# Notes on an antibody Fv against an ABM domain-containing protein

## The starting pose

The target is an ABM domain-containing protein from Streptosporangiaceae, possibly one domain of a longer chain. The binder is an antibody Fv, numbered sequentially along VH and VL rather than by an antibody scheme. All structures and binding outcomes in these notes were computed; none was measured.

Target sequence: MKPAPGIYGLLTVFTLLDGSGEAFDKLAEETVEAVQRNEPDTLLFVCHAVKSAPLQRIVYELYRDEVGYGEHQRQPHMERFATERVKYVLAANVIELSVNAAKVVPLPTRTVL

Starting design: VH: QVQLVQSGAEVKKPGSSVKVSCKASGGTLRLHKISWVRQAPGQGLEWMGWIKPVGGATNYAQKFQGRVIITADESSNTAYMELNSLKSEDTAVYYCAKLLDLSILFSNPGSDRNEDIWGQGTMVTVSS VL: DIVLTQTPLSLPVSLGDQASISCRSSQSLDDDDEVIFLHWYLQKPGQSPKLLIYKVSDRYSGVPDRFSGSGSGTDFTLKISRVEAEDLGVYFCSQERILKSITFGAGTKLELK

Predicted structure:
Amino acid sequence: MKPAPGIYGLLTVFTLLDGSGEAFDKLAEETVEAVQRNEPDTLLFVCHAVKSAPLQRIVYELYRDEVGYGEHQRQPHMERFATERVKYVLAANVIELSVNAAKVVPLPTRTVL
Amino acid sequence: QVQLVQSGAEVKKPGSSVKVSCKASGGTLRLHKISWVRQAPGQGLEWMGWIKPVGGATNYAQKFQGRVIITADESSNTAYMELNSLKSEDTAVYYCAKLLDLSILFSNPGSDRNEDIWGQGTMVTVSS
Amino acid sequence: DIVLTQTPLSLPVSLGDQASISCRSSQSLDDDDEVIFLHWYLQKPGQSPKLLIYKVSDRYSGVPDRFSGSGSGTDFTLKISRVEAEDLGVYFCSQERILKSITFGAGTKLELK
């Protein structure tokens, strides 16, 4: 499947302060919930733990276009994320991406026991 | 390292507009927040606003809300500040700057380094 | 609005003197849920401002160790242990709210007696 032209992607590698993983992950989860609720032009917003690097997190993001990214940046929950992460994040490396090919389906939801 | 080069000095009449350019070299503006700061002769620094070039998000100081328009053009790697309805008290040097990203504890080395970089300034004189 | 008050406005020195510049904020920078940082800049004659100290006490890259910053709450200080000719100019404190506003003090002119 060839994706529509103009889809804007970002990959951010966060390096965390030792001991901050749980707090960062809670903040990220709350941010994802707000993105789901408020950002129809955010096509994908996925937070990853890095199995080989316990103090790293990767956020992979896709937006309908750069305008959609601008709408994401204006959200109050993104302002909150930027201000609160100061306590947890040592560094962030951001890589801009374009999409050449893709397969995407909704992720399976967690089974509640 | 990114460098910011601004357009040349301008002389304007009251009531007119000015548009100052800020071109980046040695790197891209795309992932940076670009601020505009002015300084009247013999006076202190006054923040006017910022832009995030990708997506076009802006934030303006209350004093300039409604008179300032900050834009960016990816194809020319240039940010712009337009100030409308000029008055004599708008006579100042206008700077563009990429300020530190304060949402992280430390700078990360590389092409997107967390650096504080200022343009050389653009003198705008408003006189009748 | 946070107002930054610098004292003195003019500081005459001899080369080799210690210099001390005060910045007082109209409200505590420590006491709320907002993330607010205090910085120090030097503007030499005919030049754009240069960052010296960020986040109260951290020296920016290339800044000599004769410069130090300290303070908390509403009271902040920049010290120069031994003034050199290259240190002459106007010193500004600034505060920055992440993703919000920036304000500057009125400046302190460091000049020869």

In the starting model, VH covered both helix and strand surfaces of the target. VH Arg30 formed salt bridges with target Glu66 and Glu96, Leu31 lay against Val94 and Glu96, and Val54 sat among Tyr8, Glu66 and Tyr69. In CDR-H3, Ser103 hydrogen-bonded to Arg85, while Ile104, Leu105 and Phe106 ran along Val89, Leu90 and Ala91. VL stood over a helix: Val35 and Ile98 met Thr83, Leu99 rested on Glu79, and Lys100 paired with Glu79 by charge. This was the first reference.

## VH loops over helix and strand

Trial 1 combined VH Leu31Arg + VL Lys100Ile. Leu31, in CDR-H1, touched target Val94 and Glu96; Lys100, in CDR-L3, held the salt bridge with Glu79. The pair was a far poorer predicted binder, and the reference stayed. The model gave no dependable placement for either new residue. A likely factor is that Ile100 cannot replace the lysine's charge pairing, but the two mutations were not separated.

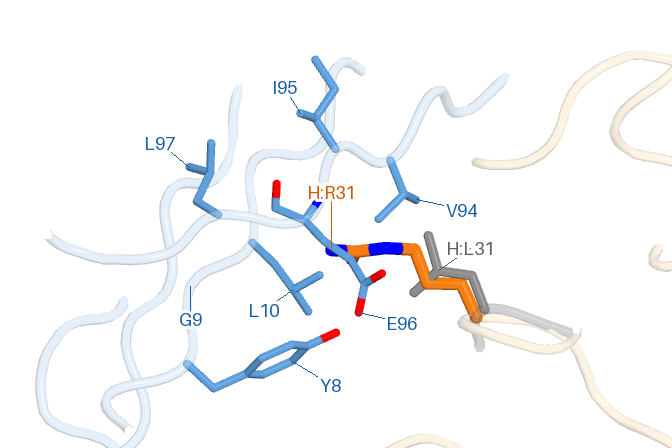
VH Leu31Arg near target Val94 and Glu96, with the variant laid onto the earlier design's pose: old side chain gray, new one orange, target residues blue. The close-ups each come from a single predicted structure, whose polar contacts are dashed; the text follows the consensus of the predictions, so the two can differ.

Trial 2 combined VH Gly55Ala + VH Leu105Phe. Gly55, in CDR-H2, only grazed target Glu66, Gly70, Gln73 and Arg74; Leu105, in CDR-H3, paired backbone to backbone with Val89 and packed on Val89 and Leu90. Predicted affinity fell, so neither mutation was kept. Ala55 still grazed the same four residues, but Phe105 moved to Val94. Ala57 lost Arg74, and Phe106 lost its backbone bond to Leu90. The bulkier aromatic ring may have disturbed the CDR-H3 pairing.

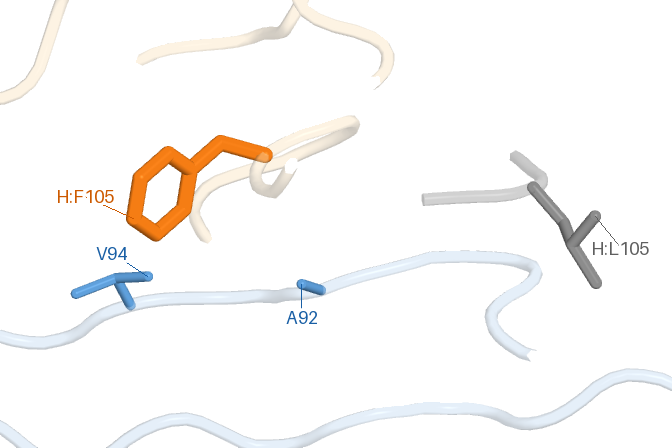
VH Leu105Phe near target Ala92 and Val94, with the old binder laid onto the new pose.

Trial 3 tested VH Gly55Arg alone, at the same lightly touching glycine. It was strongly disfavored by the calculation, and the reference was unchanged. Arg55 had no reliable modelled position. A long side chain probably had little room where glycine had none.

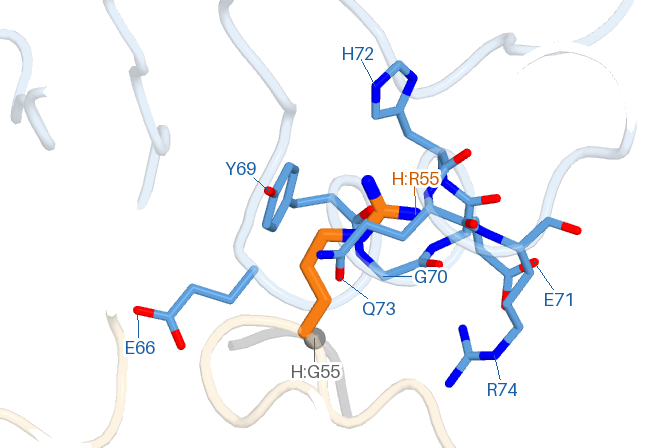
VH Gly55Arg near target Glu66, Gly70, Gln73 and Arg74, with the variant laid onto the earlier design's pose.

Trial 4 combined VH Ser103Trp + VH Asn108Ser, both in CDR-H3. Ser103 packed on target Ala82 and hydrogen-bonded to Arg85, partly through its own backbone; Asn108 lightly touched Ala91, Ala92 and Asn93. By the model, the double mutant was much less likely to bind, and it was dropped. Its contacts could not be read with confidence. Tryptophan's size may have been a poor match for serine's place beside Ala82, though Asn108Ser could also have contributed.

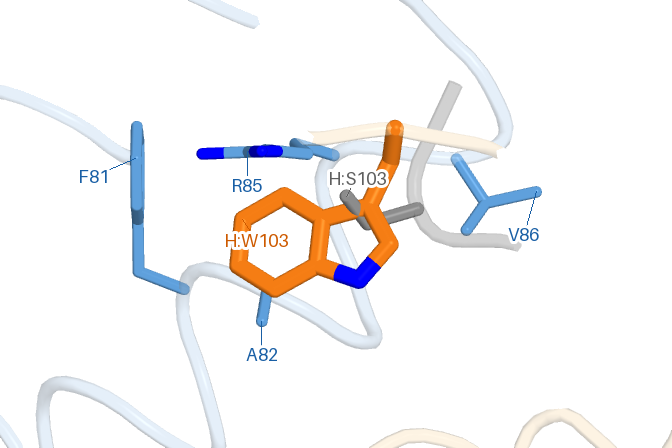
VH Ser103Trp near target Ala82 and Arg85, with the variant laid onto the earlier design's pose.

Trial 5 combined VH Lys52His + VL Val35Ser. Lys52, in CDR-H2, just reached target Gln73; Val35, in CDR-L1, packed on Thr83. The result was expected to be a far weaker binder, leaving the reference in place. Neither replacement settled into a trustworthy pose. Polar serine would offer less greasy surface to Thr83 than valine did, which may be part of the cause.

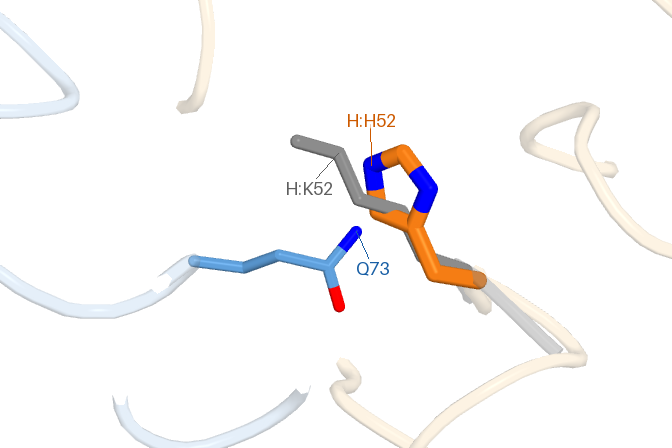
VH Lys52His near target Gln73.

Trial 6 combined VH Arg30Gln + VH Leu105Val. Arg30, in CDR-H1, bridged target Glu66 and Glu96, and Leu105 made the backbone pairing and packing described in trial 2. Predicted affinity dropped sharply, and both original residues were retained. No new contacts could be assigned. Glutamine is uncharged and cannot form arginine's salt bridges, a plausible but unisolated reason.

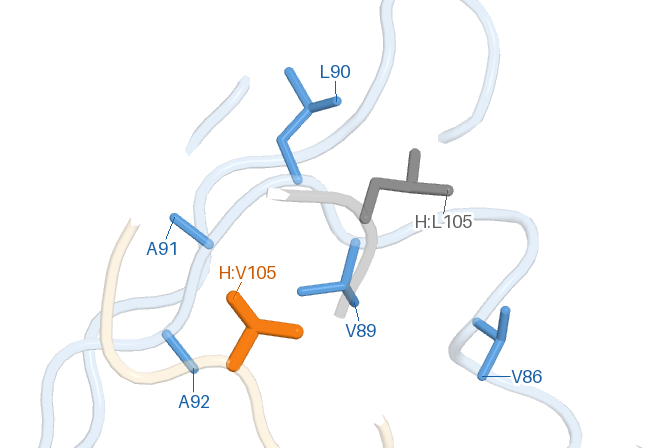
VH Leu105Val near target Val89 and Leu90, with the variant laid onto the earlier design's pose.

Trial 7 returned to the CDR-H2 glycine with VH Gly55Leu, again replacing a residue that only skimmed Glu66, Gly70, Gln73 and Arg74. The calculation disfavored it heavily, and Gly55 remained. Leu55 had no dependable placement either. Because leucine carries no charge, size explains both this result and the arginine result more simply than charge does.

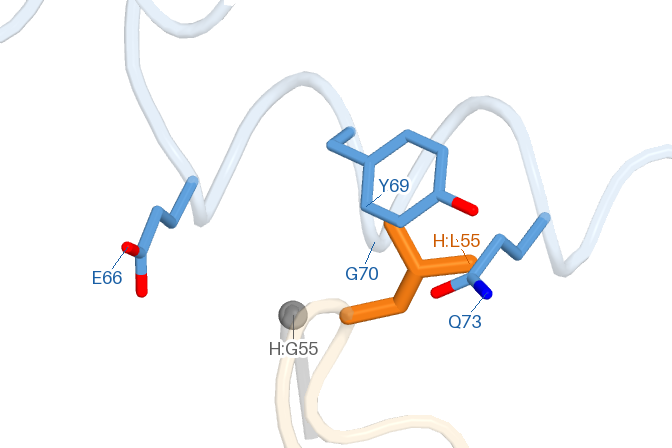
VH Gly55Leu near target Glu66, Tyr69, Gly70 and Gln73, with the variant laid onto the earlier design's pose.

## The center of CDR-H3

Trial 8 tested VH Phe106Asn alone. Phe106 packed on target Leu90 and shared a backbone-to-backbone hydrogen bond with it. The mutant was a better predicted binder and became the reference. Asn106 packed on Leu17 and Leu90, while its side chain hydrogen-bonded to the backbone of Val86 and Val89. Phenylalanine's side chain cannot make such bonds, which probably favored asparagine.

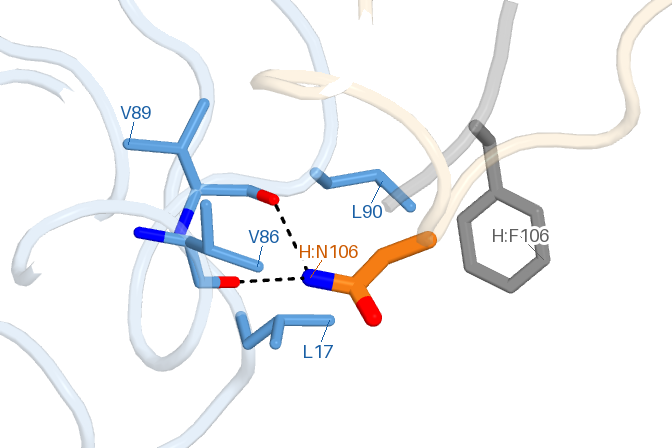
VH Phe106Asn near target Leu17, Val86, Val89 and Leu90.

Trial 9 combined VH Lys52Met + VH Ile104Trp. Lys52 still only grazed target Gln73, and Ile104 now packed on Ala91 and Ala92. The pair was favored by the calculation, and both mutations were carried forward. The binder shifted, with Met52 and Trp104 both packing on Gln73. Ala57 gained Gly70 and VL Val35 gained Lys87, but Leu31 lost Val94 and VL Glu34 came near the like-charged Glu84. More nonpolar surface at positions 52 and 104 may have helped; their shares are unknown.

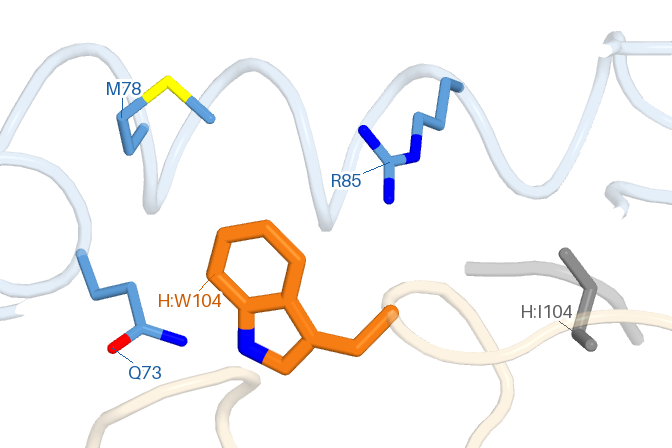
VH Ile104Trp near target Gln73, Met78 and Arg85, with the old binder laid onto the new pose.

## VL loops over the helix

Trial 10 combined VL Phe37His + VL Leu99Tyr. Phe37, in CDR-L1, packed on target Thr83 and Val86; Leu99, in CDR-L3, packed on Glu79 and Ala82. This version was much less likely to bind, by the model, and the reference held. Neither new side chain could be placed reliably. Histidine is more polar than phenylalanine and may suit Val86 less well, but the pair leaves the cause open.

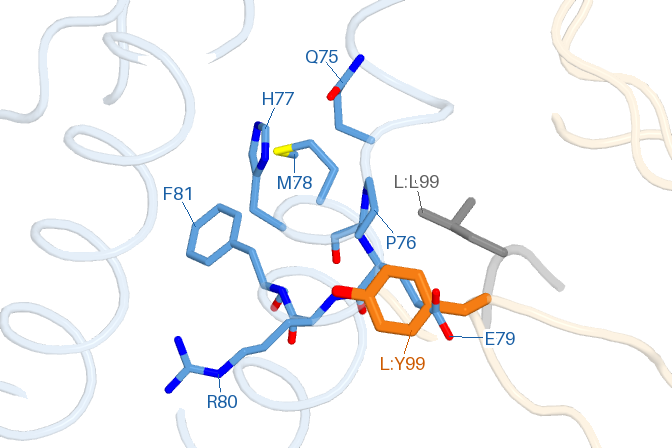
VL Leu99Tyr near target Met78 and Glu79, with the variant laid onto the earlier design's pose.

Trial 11 tested VL Asp33Ser. Asp33, in CDR-L1, lightly touched target Lys87. Predicted affinity was essentially unchanged, and the mutation was not adopted. Ser33 packed on Glu84 and its backbone hydrogen-bonded to Lys87, while Glu34 moved out of its like-charged approach to Glu84. Losing aspartate's negative charge near Lys87 may have offset these apparent gains.

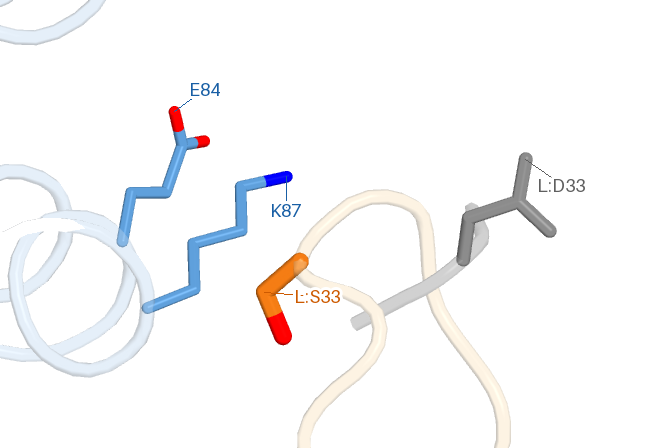
VL Asp33Ser near target Glu84 and Lys87, with the old binder laid onto the new pose.

## CDR-H3 along the strand

Trial 12 tested VH Arg113Tyr. Arg113 made slight contact with target Asn93. The calculation saw little difference, so arginine stayed. Tyr113 had no lasting contact with the target, consistent with a position at the margin of the interface.

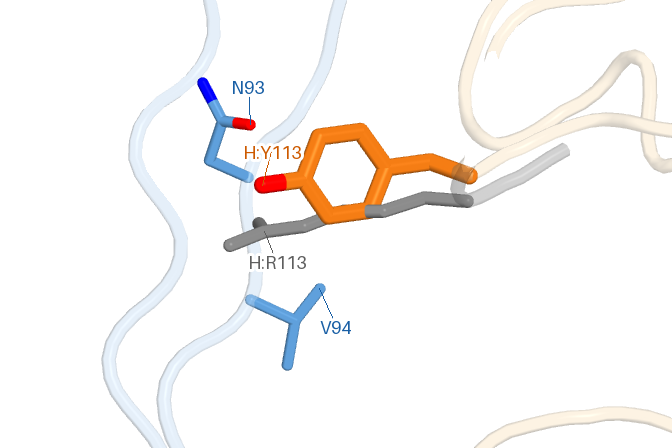
VH Arg113Tyr near target Asn93 and Val94.

Trial 13 combined VH Lys33Glu + VH Ser107Thr. Lys33, in CDR-H1, had no stable target contact; Ser107, in CDR-H3, brushed Ala91 and Ala92. The double mutant was expected to be a stronger binder, and both changes entered the reference. Glu33 still made no steady contact. Thr107 packed on Asn93 and hydrogen-bonded to it, partly through its backbone, while Leu31 gained Leu10, Tyr69 and Val94. The contacts point toward Thr107, whose extra methyl may aid packing, but no trial isolated it.

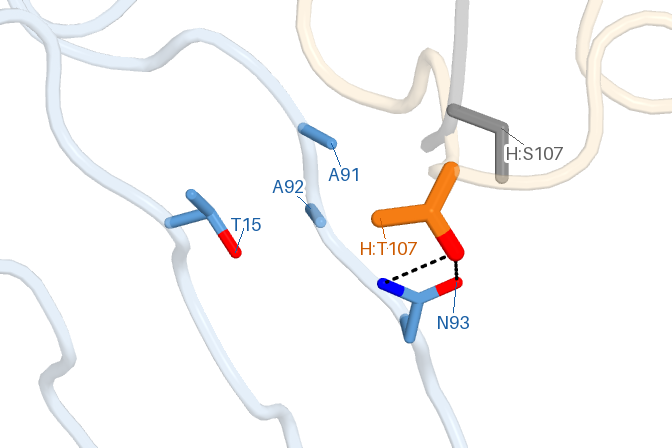
VH Ser107Thr near target Thr15, Ala91, Ala92 and Asn93.

Trial 14 combined VH Asn106Phe + VH Thr107Val, restoring the starting residue at 106. Asn106 now packed on target Asn93, where Thr107 also packed and hydrogen-bonded. Predicted affinity fell steeply, and the reference kept both residues. Phe106 moved onto Ala92 and Val107 onto Ala91, while Leu102 lost Val86. Valine's side chain cannot hydrogen-bond as threonine's can, a likely contributor.

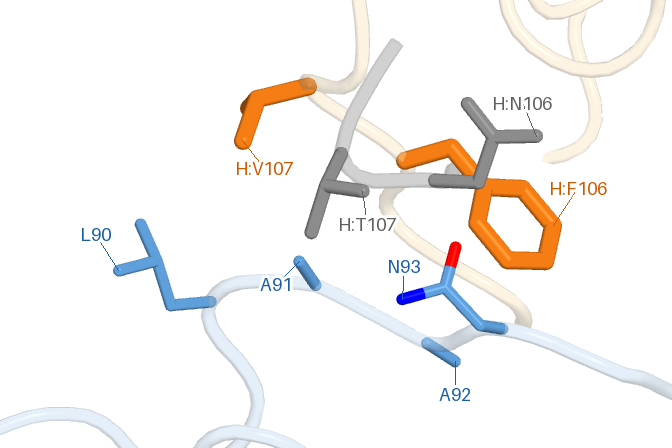
VH Asn106Phe + Thr107Val near target Ala91, Ala92 and Asn93, with the old binder laid onto the new pose.

Trial 15 combined VH Trp104Asp + VL Glu34Ile. Trp104 now packed on target Thr12, Ala92 and Val94, and Glu34 formed a salt bridge with Lys87. The combination was a poorer predicted binder and was set aside. Asp104 just reached Ala92, and Ile34 only grazed Thr83. Leu31 lost Leu10 and Tyr69, and Leu102 lost Val86. Aspartate lacks tryptophan's broad nonpolar surface, and isoleucine cannot pair with Lys87 by charge; either loss could matter.

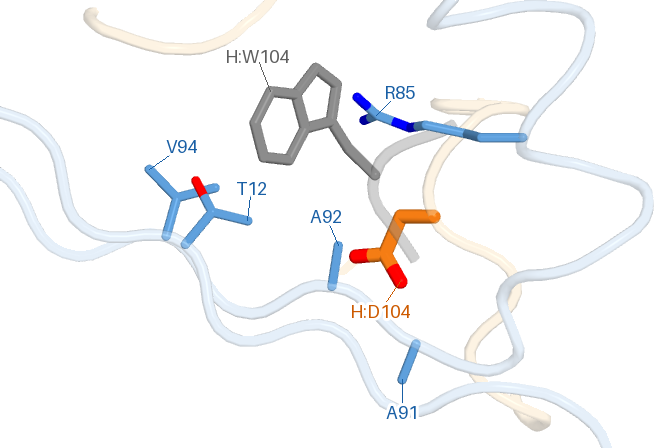
VH Trp104Asp near target Thr12, Ala92 and Val94.

## CDR-H1 and CDR-H2 beside Tyr69

Trial 16 combined VH Leu31Asp + VL Leu99Asp. Leu31 packed on target Leu10, Tyr69, Val94 and Glu96; Leu99 packed on Glu79 and Ala82. The model made this a much weaker expected binder, and both leucines stayed. It offered no trustworthy new contacts. Each aspartate would replace a greasy side chain with a negative charge near a glutamate, probably an unfavorable exchange.

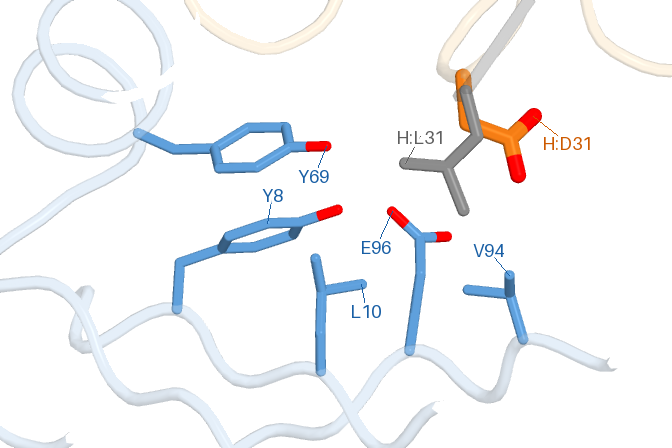
VH Leu31Asp near target Leu10, Tyr69, Val94 and Glu96.

Trial 17 combined VH Val54Phe + VH Thr107Lys. Val54 packed on target Tyr8, Glu66 and Tyr69, while Thr107 kept its packing and hydrogen bonds with Asn93. The calculation disfavored the pair by a wide margin, and the reference was retained. Neither residue had a dependable new pose. Both replacements are larger than the originals, so crowding is possible, though unproven.

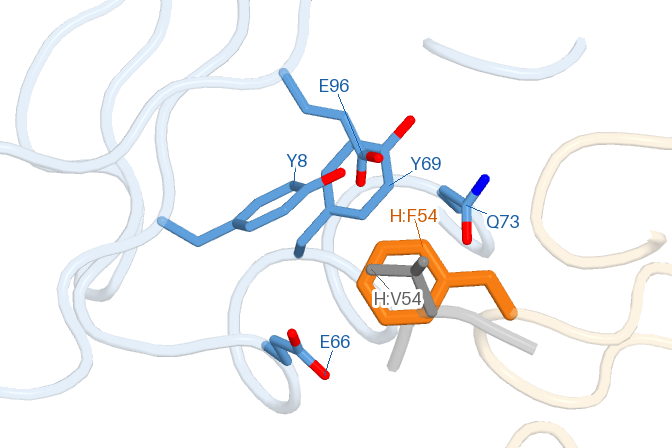
VH Val54Phe near target Tyr8, Glu66 and Tyr69.

## The final design

The overall best design carried VH Lys33Glu + Lys52Met + Ile104Trp + Phe106Asn + Ser107Thr, with VL unchanged. It was a far better predicted binder than the start, with a confidently modelled interface.

Final design: VH: QVQLVQSGAEVKKPGSSVKVSCKASGGTLRLHEISWVRQAPGQGLEWMGWIMPVGGATNYAQKFQGRVIITADESSNTAYMELNSLKSEDTAVYYCAKLLDLSWLNTNPGSDRNEDIWGQGTMVTVSS VL: DIVLTQTPLSLPVSLGDQASISCRSSQSLDDDDEVIFLHWYLQKPGQSPKLLIYKVSDRYSGVPDRFSGSGSGTDFTLKISRVEAEDLGVYFCSQERILKSITFGAGTKLELK

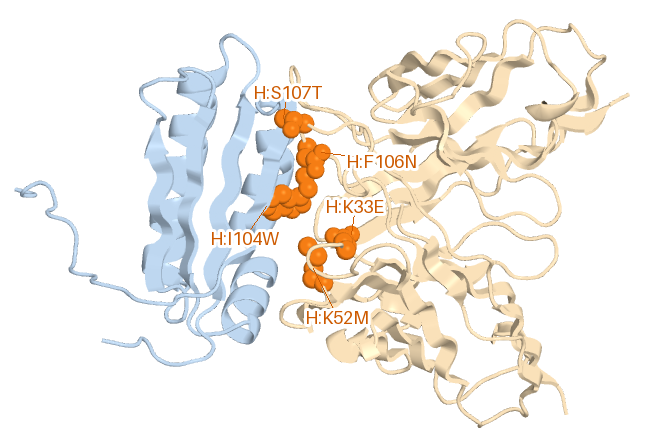
The whole final complex, with the target pale blue, the binder pale orange, and side chains that differ from the start shown as orange spheres.

## What this target wants from a binder

The predictions favor a VH that joins charge pairing to compact nonpolar contacts. Arg30 faces Glu66 and Glu96, so a positive charge suits it. Leu31 packs among Leu10, Tyr69, Val94 and Glu96; both charged replacements accompanied large predicted losses, always with a second mutation. Val54 fits beside Tyr8 and Tyr69, and the larger phenylalanine is a doubtful substitute. Position 55 is best left as glycine: arginine and leucine each failed alone in the calculations.

In CDR-H3, the predictions favor tryptophan at 104 for broad nonpolar contact, leucine at 105 in the strand pairing, and threonine at 107 beside Asn93, though paired mutations blur each residue's share. Asparagine at 106 has the clearest support, having improved the prediction alone. Methionine at 52 arrived with Trp104, so its own value is uncertain. Glu33 has no steady target contact to explain a benefit.

On VL, nonpolar Val35, Phe37 and Leu99 suit the helix around Ala82, Thr83 and Val86. Glu34 pairs with Lys87, and a positive charge near Glu79 is sensible: Arg97 forms a salt bridge there in the final model, where Lys100 packs. The predictions advise against bulk at VH 55, negative charge near Glu79 or Glu96, and giving up CDR-H3's hydrogen bonds to Asn93. VL 33 and VH 113 look more tolerant, since the single mutation tried at each changed little.